# Replacements on an 87-residue minibinder against TsaE

The target is the bacterial tRNA threonylcarbamoyladenosine biosynthesis protein TsaE, or possibly one domain of it. Every structure and every binding outcome here is a computed prediction; nothing has been measured.

Target sequence: MKIKLSSISETKKFATKLADKLEGGEVILLTGNLGAGKTYFTKLLAQALGVKAEVKSPTYVLFQKYQGKKLDLYHFDLYRLEFSENIDIHEIGLYEAIGDPKGVVVVEWAELLPRGSIEESLQIKFDIVGEESREVELEASGTKYESLLKSLELGSNEDV
Starting binder sequence: MSEEEVEAEARRFMVEELARLGVREEDISLDSAEQDDDGTIHATSTYYDRKRGRNYVAALERQKDDDDDEYTETVLTARLRSEDDDQ

A model of the two together, with the target as the first chain:
């Protein structure tokens, strides 16, 4: 499924629609080049989940967890872990965060994950197509995420 | 709050958050706790992850919300404990 987001407002609307469909325990994998909007999207998603704290990319830490009114947000950014000489990617607490039914896990730079490490997820690939325009490609892995993706398509079509 | 009250609340918050990551209270050691002028509690703990056999450092910030209901703003971070933490 591909979506063109032609403005910052459309990106916020998309993040809000996604947040409305989240029930807890979801894993969202963000991929795309540096500056493609992954962190900005994570901030918008956090706001829609009711996080009031300022969301920043984790630097020199394994993850940050933010309490939200709807759901908590676990934020991983694997880019910084690539430069850490003593951090094993399997020891970053990712699997424990995934097991938390009150939280949503967002992983930036998810292409750095070992293959097969995450069985079920929603993957969002960000491509820059203009100064304020992005193209996002959504891919579901697992029945829960296939249903989630389908609900995003139907909701978008029915809001005419 | 007194220093003892801040430490008790910080330990309670840390245990609550780390339990969601499967960490037992007996494996948590509170390293520091303090409260800012605005009531925000800052704490650090060392915890032992039994599955991985490794010690981690957790930092917690919990902002007091007096404006409305029971809403609180909690931020938890975690990192691997290093030998430099013992010096």
């Amino acid at each position: 499924m591909k979506i063109k987001l032609s403005s910052i407002s459309e990106t916020k609307k998309f993040a809000t629609k996604l947040a409305d469909k989240l029930e807890g325990g979801e894993v969202i994998l963000l991929t795309g080049n540096l500056g493609a909007g992954k962190t900005y999207f994570t901030k918008l998603l956090a706001q829609a989940l009711g996080v009031k704290a300022e969301v920043k990319s984790p630097t020199y830490v394994l993850f940050q967890k933010y309490q939200g009114k709807k759901l908590d947000l676990y934020h991983f950014d694997l880019y910084r872990l690539e430069f850490s000489e003593n951090i094993d990617i399997h020891e970053i607490g990712l699997y424990e965060a995934i097991g938390d039914p009150k939280g949503v896990v967002v992983v930036e730079w998810a292409e750095l994950l070992p293959r097969g490490s995450i069985e079920e997820s929603l993957q969002i690939k960000f491509d820059i197509v203009g100064e304020e325009s992005r193209e996002v490609e959504l891919e579901a892995s697992g029945t829960k995420y296939e249903s989630l993706l389908k609900s995003l398509e139907l909701g978008s079509n029915e809001d005419v | 709050m007194s220093e003892e009250e801040v430490e008790a609340e910080a330990r309670r918050f840390m245990v609550e958050e780390l339990a969601r990551l499967g960490v037992r209270e007996e494996d948590i050691s509170l390293d520091s706790a303090e409260q800012d002028d605005d009531g925000t509690i800052h704490a650090t703990s060392t915890y032992y992850d039994r599955k991985r056999g490794r010690n981690y450092v957790a930092a917690l910030e919990r902002q007091k919300d007096d404006d409305d209901d029971e809403y609180t703003e909690t931020v938890l971070t975690a990192r691997l404990r290093s030998e430099d933490d013992d010096q």

## The site

The target offers a strand, L62 to Y66, with nonpolar L62 and F63 near one end and Q67 just past the other. Basic residues K52, K65, K69 and K102 lie in and around it, as do acidic E91, E96 and D100. In the starting model, the binder's strand 4 pairs with this target strand through backbone hydrogen bonds from T74, L76 and A78. Binder helix 1 covers Y74 and E96, while binder R52, R54 and Y56 meet the target helix around E91.

Each mutant below is compared with the parent, the best design so far.

## Mutant 1: D65→N, L80→A

Binder D65, in a loop, lies at the edge of contact with target K52. L80, in strand 4, has a similarly marginal contact with L62. With both replaced, the mutant is a poorer predicted binder, and the parent stays. The model gives no trustworthy pose, so new contacts cannot be read. One likely factor is that alanine offers L62 less nonpolar surface than leucine.

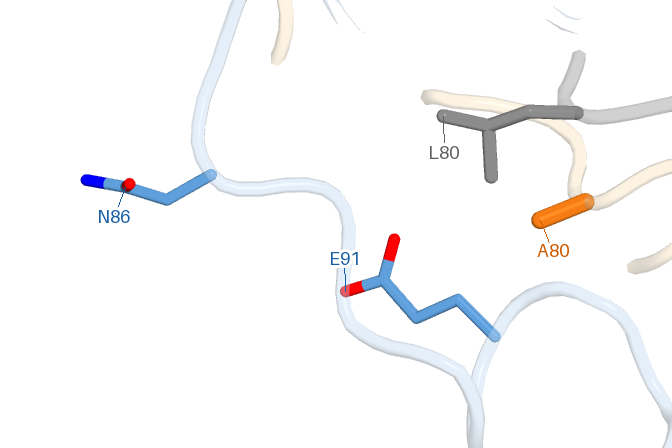
Close-up of L80→A, with the old side chain in gray, the new one in orange, and target residues N86 and E91 in blue. Each close-up shows one of several predicted models, with close polar atoms joined by dashes; the text follows the consensus of the predictions, so the two can differ.

## Mutant 2: R20→K, K51→M, L80→Q

R20, in helix 1, forms salt bridges with target D72 and D100 but also sits near the like charge of K65. K51, in a loop, has no steady contact, and L80 grazes L62. This triple mutant underperforms the parent in silico and is set aside. Its placement on the target is uncertain. Glutamine's polar amide probably suits nonpolar L62 less well than leucine does.

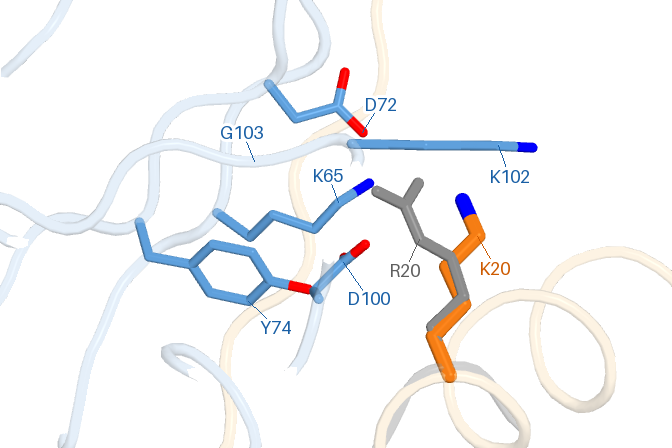
Close-up of R20→K laid onto the parent's pose, with target residues K65, D72, Y74, D100, K102 and G103.

## Mutant 3: L21→N, Y71→E

L21, in helix 1, rests against target Y74 and E96. Y71, in a loop, lies over K52 and K69. The pair of replacements brings a predicted loss, so the parent is kept. No reliable pose emerges. Glutamate at 71 could in principle suit the two lysines, so the likelier problem is polar asparagine facing the ring of Y74, though the pair is not separated.

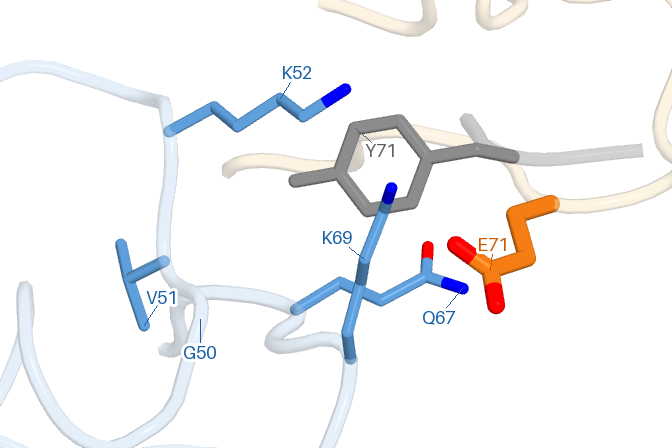
Close-up of Y71→E, with target residues G50, V51, K52, Q67 and K69.

## Mutant 4: T74→V, A78→S

Both residues are in strand 4. T74 pairs with target Q67 through the backbone, and its side chain adds a hydrogen bond and packing. A78 pairs with L62 and lies against F63. The mutant is expected to bind about as well as the parent, which stays in place. V74 loses the side-chain hydrogen bond but keeps the pairing and packing; S78 still covers F63 and pairs with it too. The preserved backbone pairing may explain the even result.

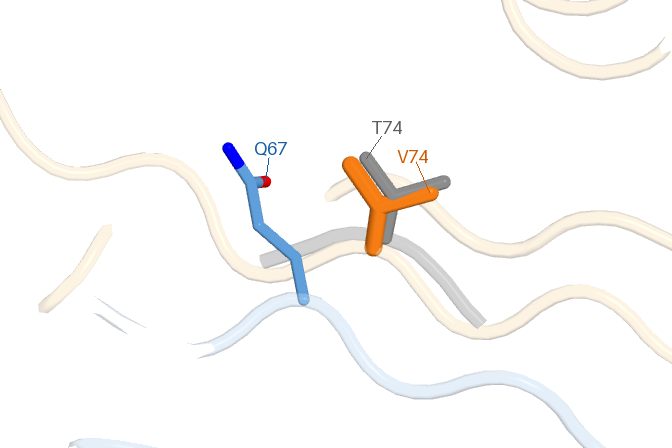
Close-up of T74→V, with target residue Q67.

## Mutant 5: R20→K, R54→K, Y56→D

R20 bridges D72 and D100. R54, in strand 3, packs against E91 and forms a salt bridge with it. Neighboring Y56 covers L62, and its side chain hydrogen-bonds to the backbone of E91. Together the three replacements make a much weaker expected binder, and the parent stands. The model finds no dependable pose. Aspartate at 56 removes the aromatic ring from L62 and brings a negative charge near E91, a probable source of trouble.

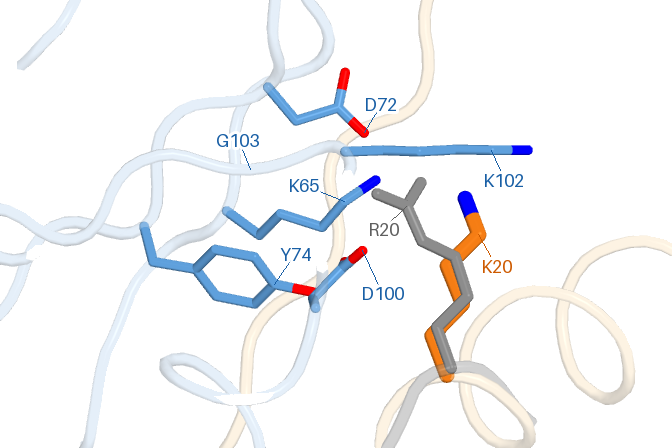
Close-up of R20→K laid onto the parent's pose, with target residues K65, D72, Y74, D100, K102 and G103.

## Mutant 6: R20→K, L80→I

R20 again gives up its arginine, with its bridges to D72 and D100, and L80 its light contact with L62. Both replacements are conservative: one keeps the positive charge, the other the nonpolar character. Even so, this is a poorer predicted binder than the parent, which is retained. The pose is too uncertain to read, and the available contacts do not explain the loss.

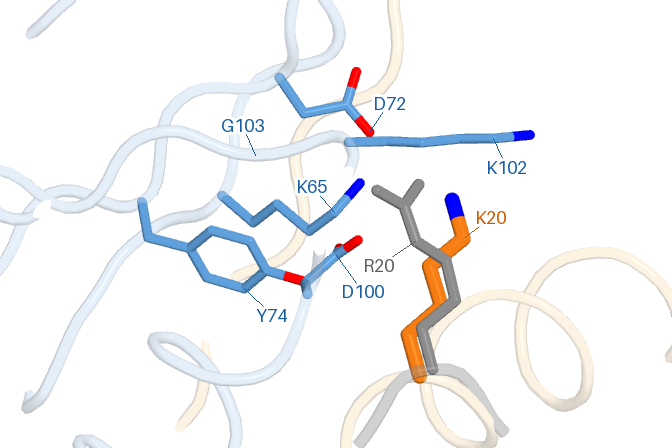
Close-up of R20→K, with target residues K65, D72, Y74, D100, K102 and G103.

## Mutant 7: R20→Y, L21→I, T77→E

R20 bridges D72 and D100, and L21 sits on Y74 and E96. T77, in strand 4, packs against target V61 and Q64. The combined mutant is expected to be a weaker binder, leaving the parent unchanged. No new contact can be assigned with confidence. The charge of glutamate 77 beside nonpolar V61 is one plausible cost.

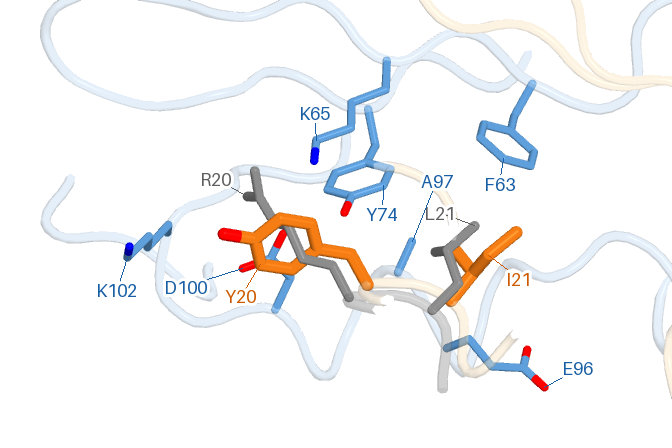
Close-up of R20→Y and L21→I, with target residues F63, K65, Y74, E96, A97, D100 and K102.

## Mutant 8: L21→M, K51→E, E73→R

L21 covers Y74 and E96, K51 makes no steady contact, and E73, in strand 4, lies against target K52. The three changes together underperform in silico, and the parent remains. The interface is not confidently placed. Arginine at 73 would bring a positive charge toward K52, so repulsion may contribute.

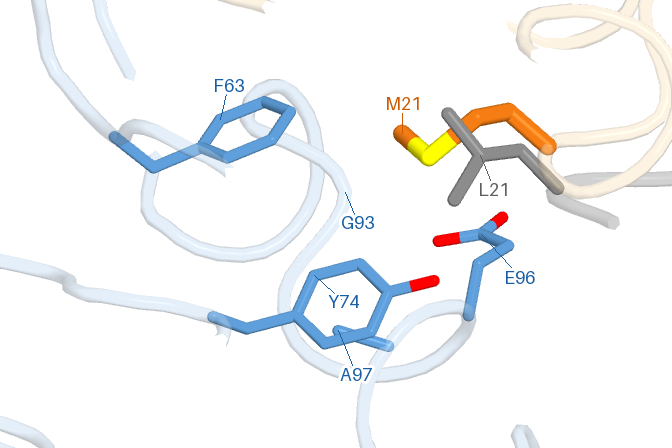
Close-up of L21→M, with target residues F63, Y74, G93, E96 and A97.

## Mutant 9: E16→Y, A78→V

E16, in helix 1, has no steady contact with the target. A78 pairs with L62 and rests on F63. With both replaced, the mutant is a far better predicted binder and becomes the new parent. Y16 only skims K102. V78 keeps its place on F63 and now pairs with both L62 and F63, while T77 gains a hydrogen bond to Q64. Valine's larger nonpolar side chain probably suits F63 better, but E16→Y changed alongside it.

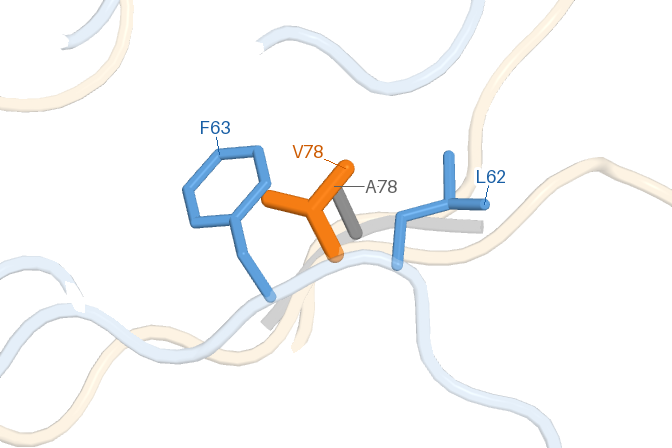
Close-up of A78→V, with target residues L62 and F63.

## Mutant 10: T74→V, V78→A, R81→P

T74 holds Q67 through backbone and side chain, and V78 covers F63. R81, in a loop, has no steady contact. This mutant carries a large predicted loss, so the parent is kept. V74 and A78 both keep their backbone pairing and packing, P81 still touches nothing steadily, and E17 now also packs on K65. The contacts barely register the loss; alanine's smaller nonpolar surface at F63 may be part of it.

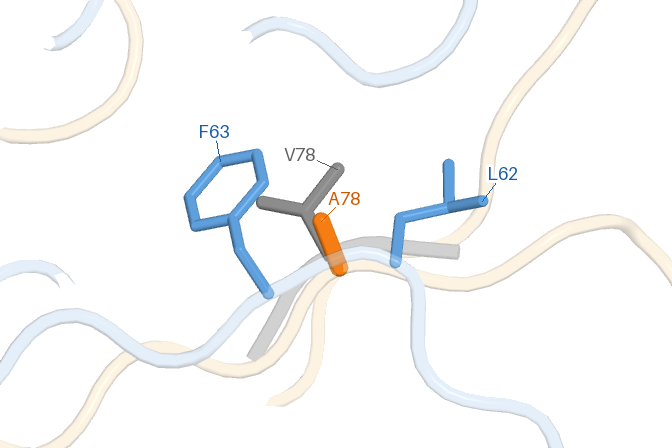
Close-up of V78→A, with target residues L62 and F63.

## Mutant 11: L21→F, D49→S, D65→F

In this parent, L21 reaches F63, Y74 and E96. D49, in strand 2, sits near the like charge of E96, and D65 forms salt bridges with K52 and K69. The mutant is predicted to be on a par with the parent, which is not replaced. F21 still meets F63 and E96 and adds G93, but gives up Y74. S49 touches nothing steadily, and F65 packs on K52 without the bridges. R20 also shifts, losing its bridge to D72. Relief of the D49–E96 repulsion may offset the lost charge pairing at 65.

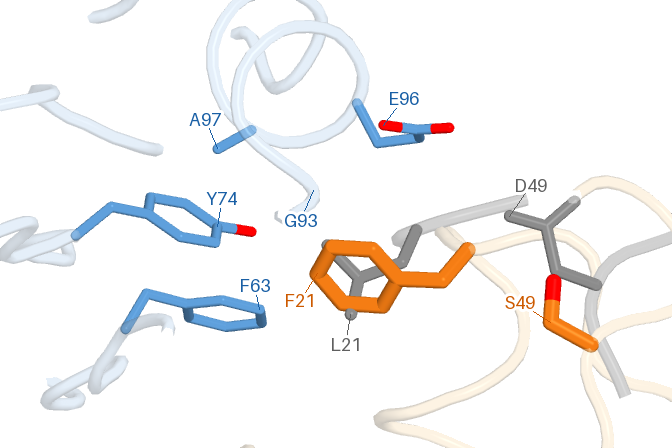
Close-up of L21→F and D49→S, with target residues F63, Y74, G93, E96 and A97.

## Mutant 12: T74→V, L76→F

T74 holds Q67, and L76, also in strand 4, pairs with K65 through the backbone. Replacing both makes a far weaker expected binder; the parent stays. V74 loses its side-chain hydrogen bond. F76 keeps the pairing and gains packing on F63, yet R20 loses its bridge to D72 and L21 its contact with Y74. The extra aromatic contact does not pay off, perhaps because the bulkier ring disturbs the neighboring helix contacts.

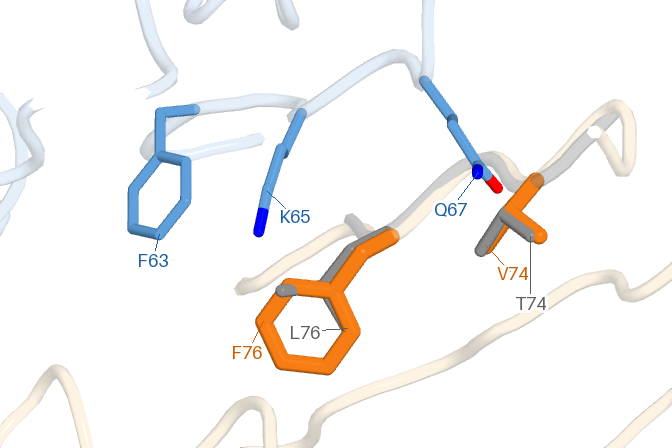
Close-up of T74→V and L76→F, with target residues F63, K65 and Q67.

## Mutant 13: T77→S, L80→Y

T77 packs on V61 and Q64 and hydrogen-bonds to Q64. L80 now rests firmly on L62 and I87. Predicted binding is essentially level with the parent, which is retained. S77 keeps the hydrogen bond but loses the packing. Y80 stays on L62, leaves I87, and both packs on and hydrogen-bonds to E91. Tyrosine's mix of ring and hydroxyl may balance what serine gives up.

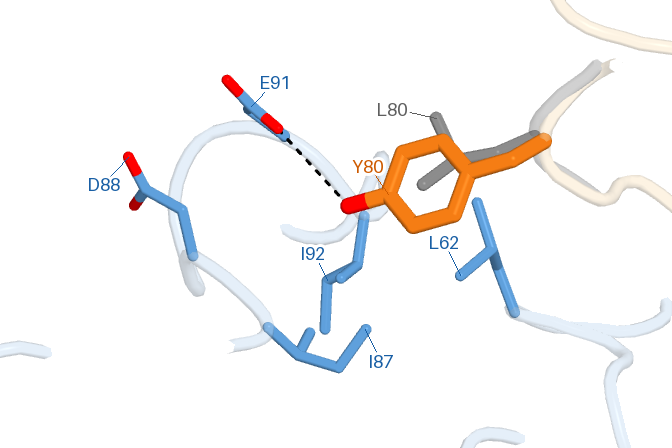
Close-up of L80→Y, with target residues L62, I87, D88, E91 and I92.

## Mutant 14: Y16→E, E73→G, V78→A

Y16 skims K102, E73 packs on K52, and V78 covers F63. With all three replaced, the mutant falls far below the parent in silico, and the parent stands. E16 has no steady contact, and G73 only brushes A53 and Q67. A78 keeps its listed contacts, but T77 loses its hydrogen bond to Q64 and L80 its packing on L62. Glycine has no side chain to cover K52, a likely share of the loss.

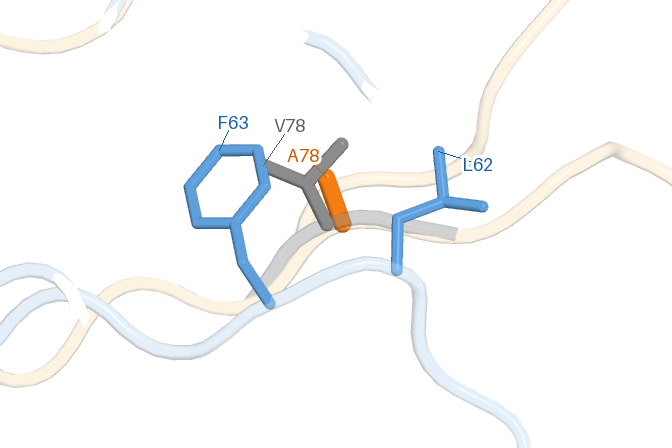
Close-up of V78→A, with target residues L62 and F63.

## Mutant 15: L21→S, E73→L

L21 lies against F63, Y74 and E96, and E73 against K52. The double mutant is a much poorer predicted binder, and the parent is kept. It has no pose worth interpreting. Serine is small and polar, so it probably covers F63 and Y74 poorly; leucine at 73 also removes a negative charge near K52.

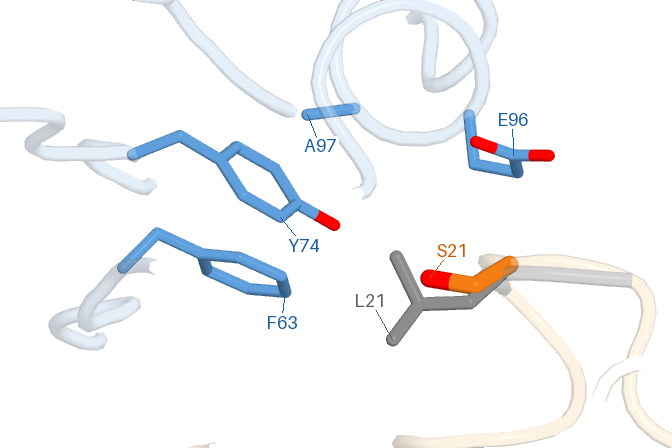
Close-up of L21→S laid onto the parent's pose, with target residues F63, Y74, E96 and A97.

## Mutant 16: R20→A, T72→I, V78→E

R20 bridges D72 and D100 and packs on D100. T72, in strand 4, lightly touches Q67, and V78 covers F63. The result is a steep predicted loss, so the parent remains. A20 has only faint contacts, while I72 gains a backbone hydrogen bond to Q67. E78 keeps the pairing and touches L62 and F63, but a charged side chain is probably a poor match for two nonpolar neighbors.

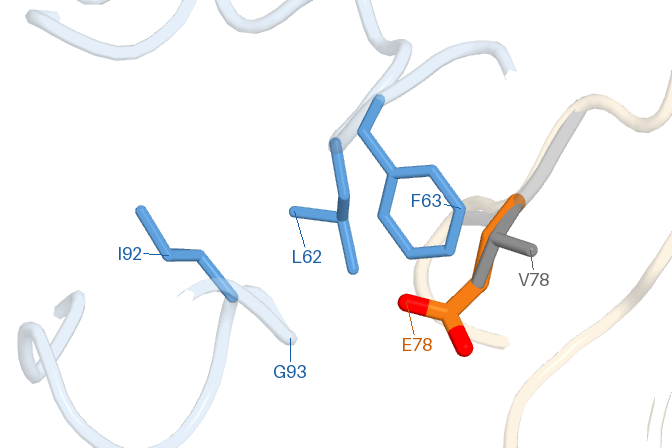
Close-up of V78→E, with target residues L62, F63, I92 and G93.

## Mutant 17: R20→V, L21→F, N55→D

R20 bridges D72 and D100 but lies near K65. L21 covers F63, Y74 and E96, and N55, in strand 3, has no steady contact. This mutant outperforms the parent in silico and replaces it. V20 packs on D100 without a bridge; F21 meets F63, G93 and E96; D55 still touches nothing steadily. Y71 also gains contact with G68. Removing the like charge near K65 and placing an aromatic ring on F63 may both help, but their shares are unknown.

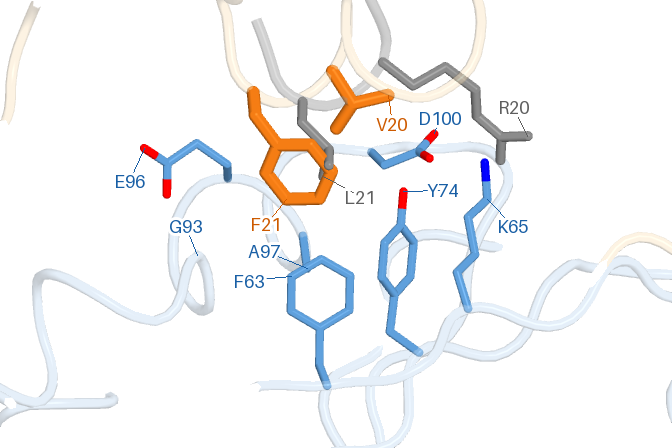
Close-up of L21→F and R20→V, with target residues F63, K65, Y74, G93, E96, A97 and D100.

## Mutant 18: E17→N, T74→S, V75→A

E17, in helix 1, forms a salt bridge with K65. T74 holds Q67, and V75, in strand 4, packs on Y66. Replacing all three gives a far weaker expected binder, and the parent stays. N17 only grazes K65, S74 keeps its hydrogen bonds but not its packing, and A75 still meets Y66. Y71 loses its contacts with K52 and Q67. Uncharged asparagine cannot replace the salt bridge, which probably contributes.

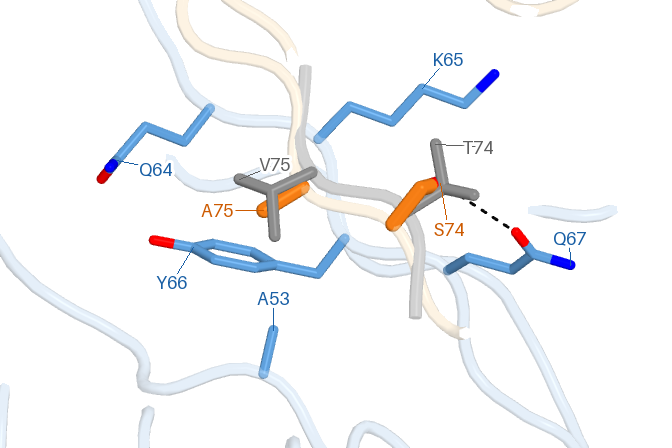
Close-up of T74→S and V75→A, with target residues A53, Q64, K65, Y66 and Q67.

## The best design

The best design is mutant 17, carrying E16→Y, R20→V, L21→F, N55→D and A78→V. It is a far better predicted binder than the starting design, with a confidently modelled interface.

Final binder sequence: MSEEEVEAEARRFMVYELAVFGVREEDISLDSAEQDDDGTIHATSTYYDRKRGRDYVAALERQKDDDDDEYTETVLTVRLRSEDDDQ

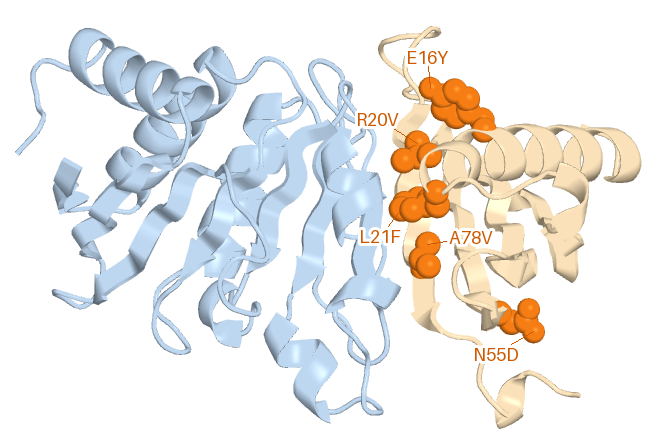
The whole final complex, with the target in pale blue, the binder in pale orange, and side chains that differ from the start as orange spheres.

## What this target wants from a binder

The predictions favor a binder strand paired with target L62 to Q67, with side chains matched to each neighbor. At 78, facing F63, valine is the best supported choice: it arrives with a large predicted gain, and both returns to alanine accompany large predicted losses, though always among other changes. Glutamate there looks unwise. At 74, threonine is the safe choice. Valine is tolerated in one pairing, but it and serine also appear in mutants predicted to be much weaker.

At 21, the predictions favor a large nonpolar side chain against F63, with phenylalanine in the best design; asparagine and serine are best avoided. At 20, the salt bridges of arginine appear dispensable, since valine sits in the best design. Lysine, tyrosine and alanine all occur in mutants that fare worse, but never alone. At 80, leucine is favored and tyrosine seems acceptable, whereas alanine, glutamine and isoleucine come with predicted losses.

Charge should oppose charge. Glutamate at 17 suits K65, and acidic residues at 65 and 73 suit the lysines around K52, though phenylalanine at 65 is tolerated in one combination. R52 and R54 answer E91, with R52 also reaching E96, and Y56 covers L62. R52 is never varied, and R54 and Y56 change only together, so their individual weight remains open. The main things to avoid are charge or small polar groups against F63 and positive charge near K52. Nor does an added contact, such as F76 on F63, guarantee a better predicted binder.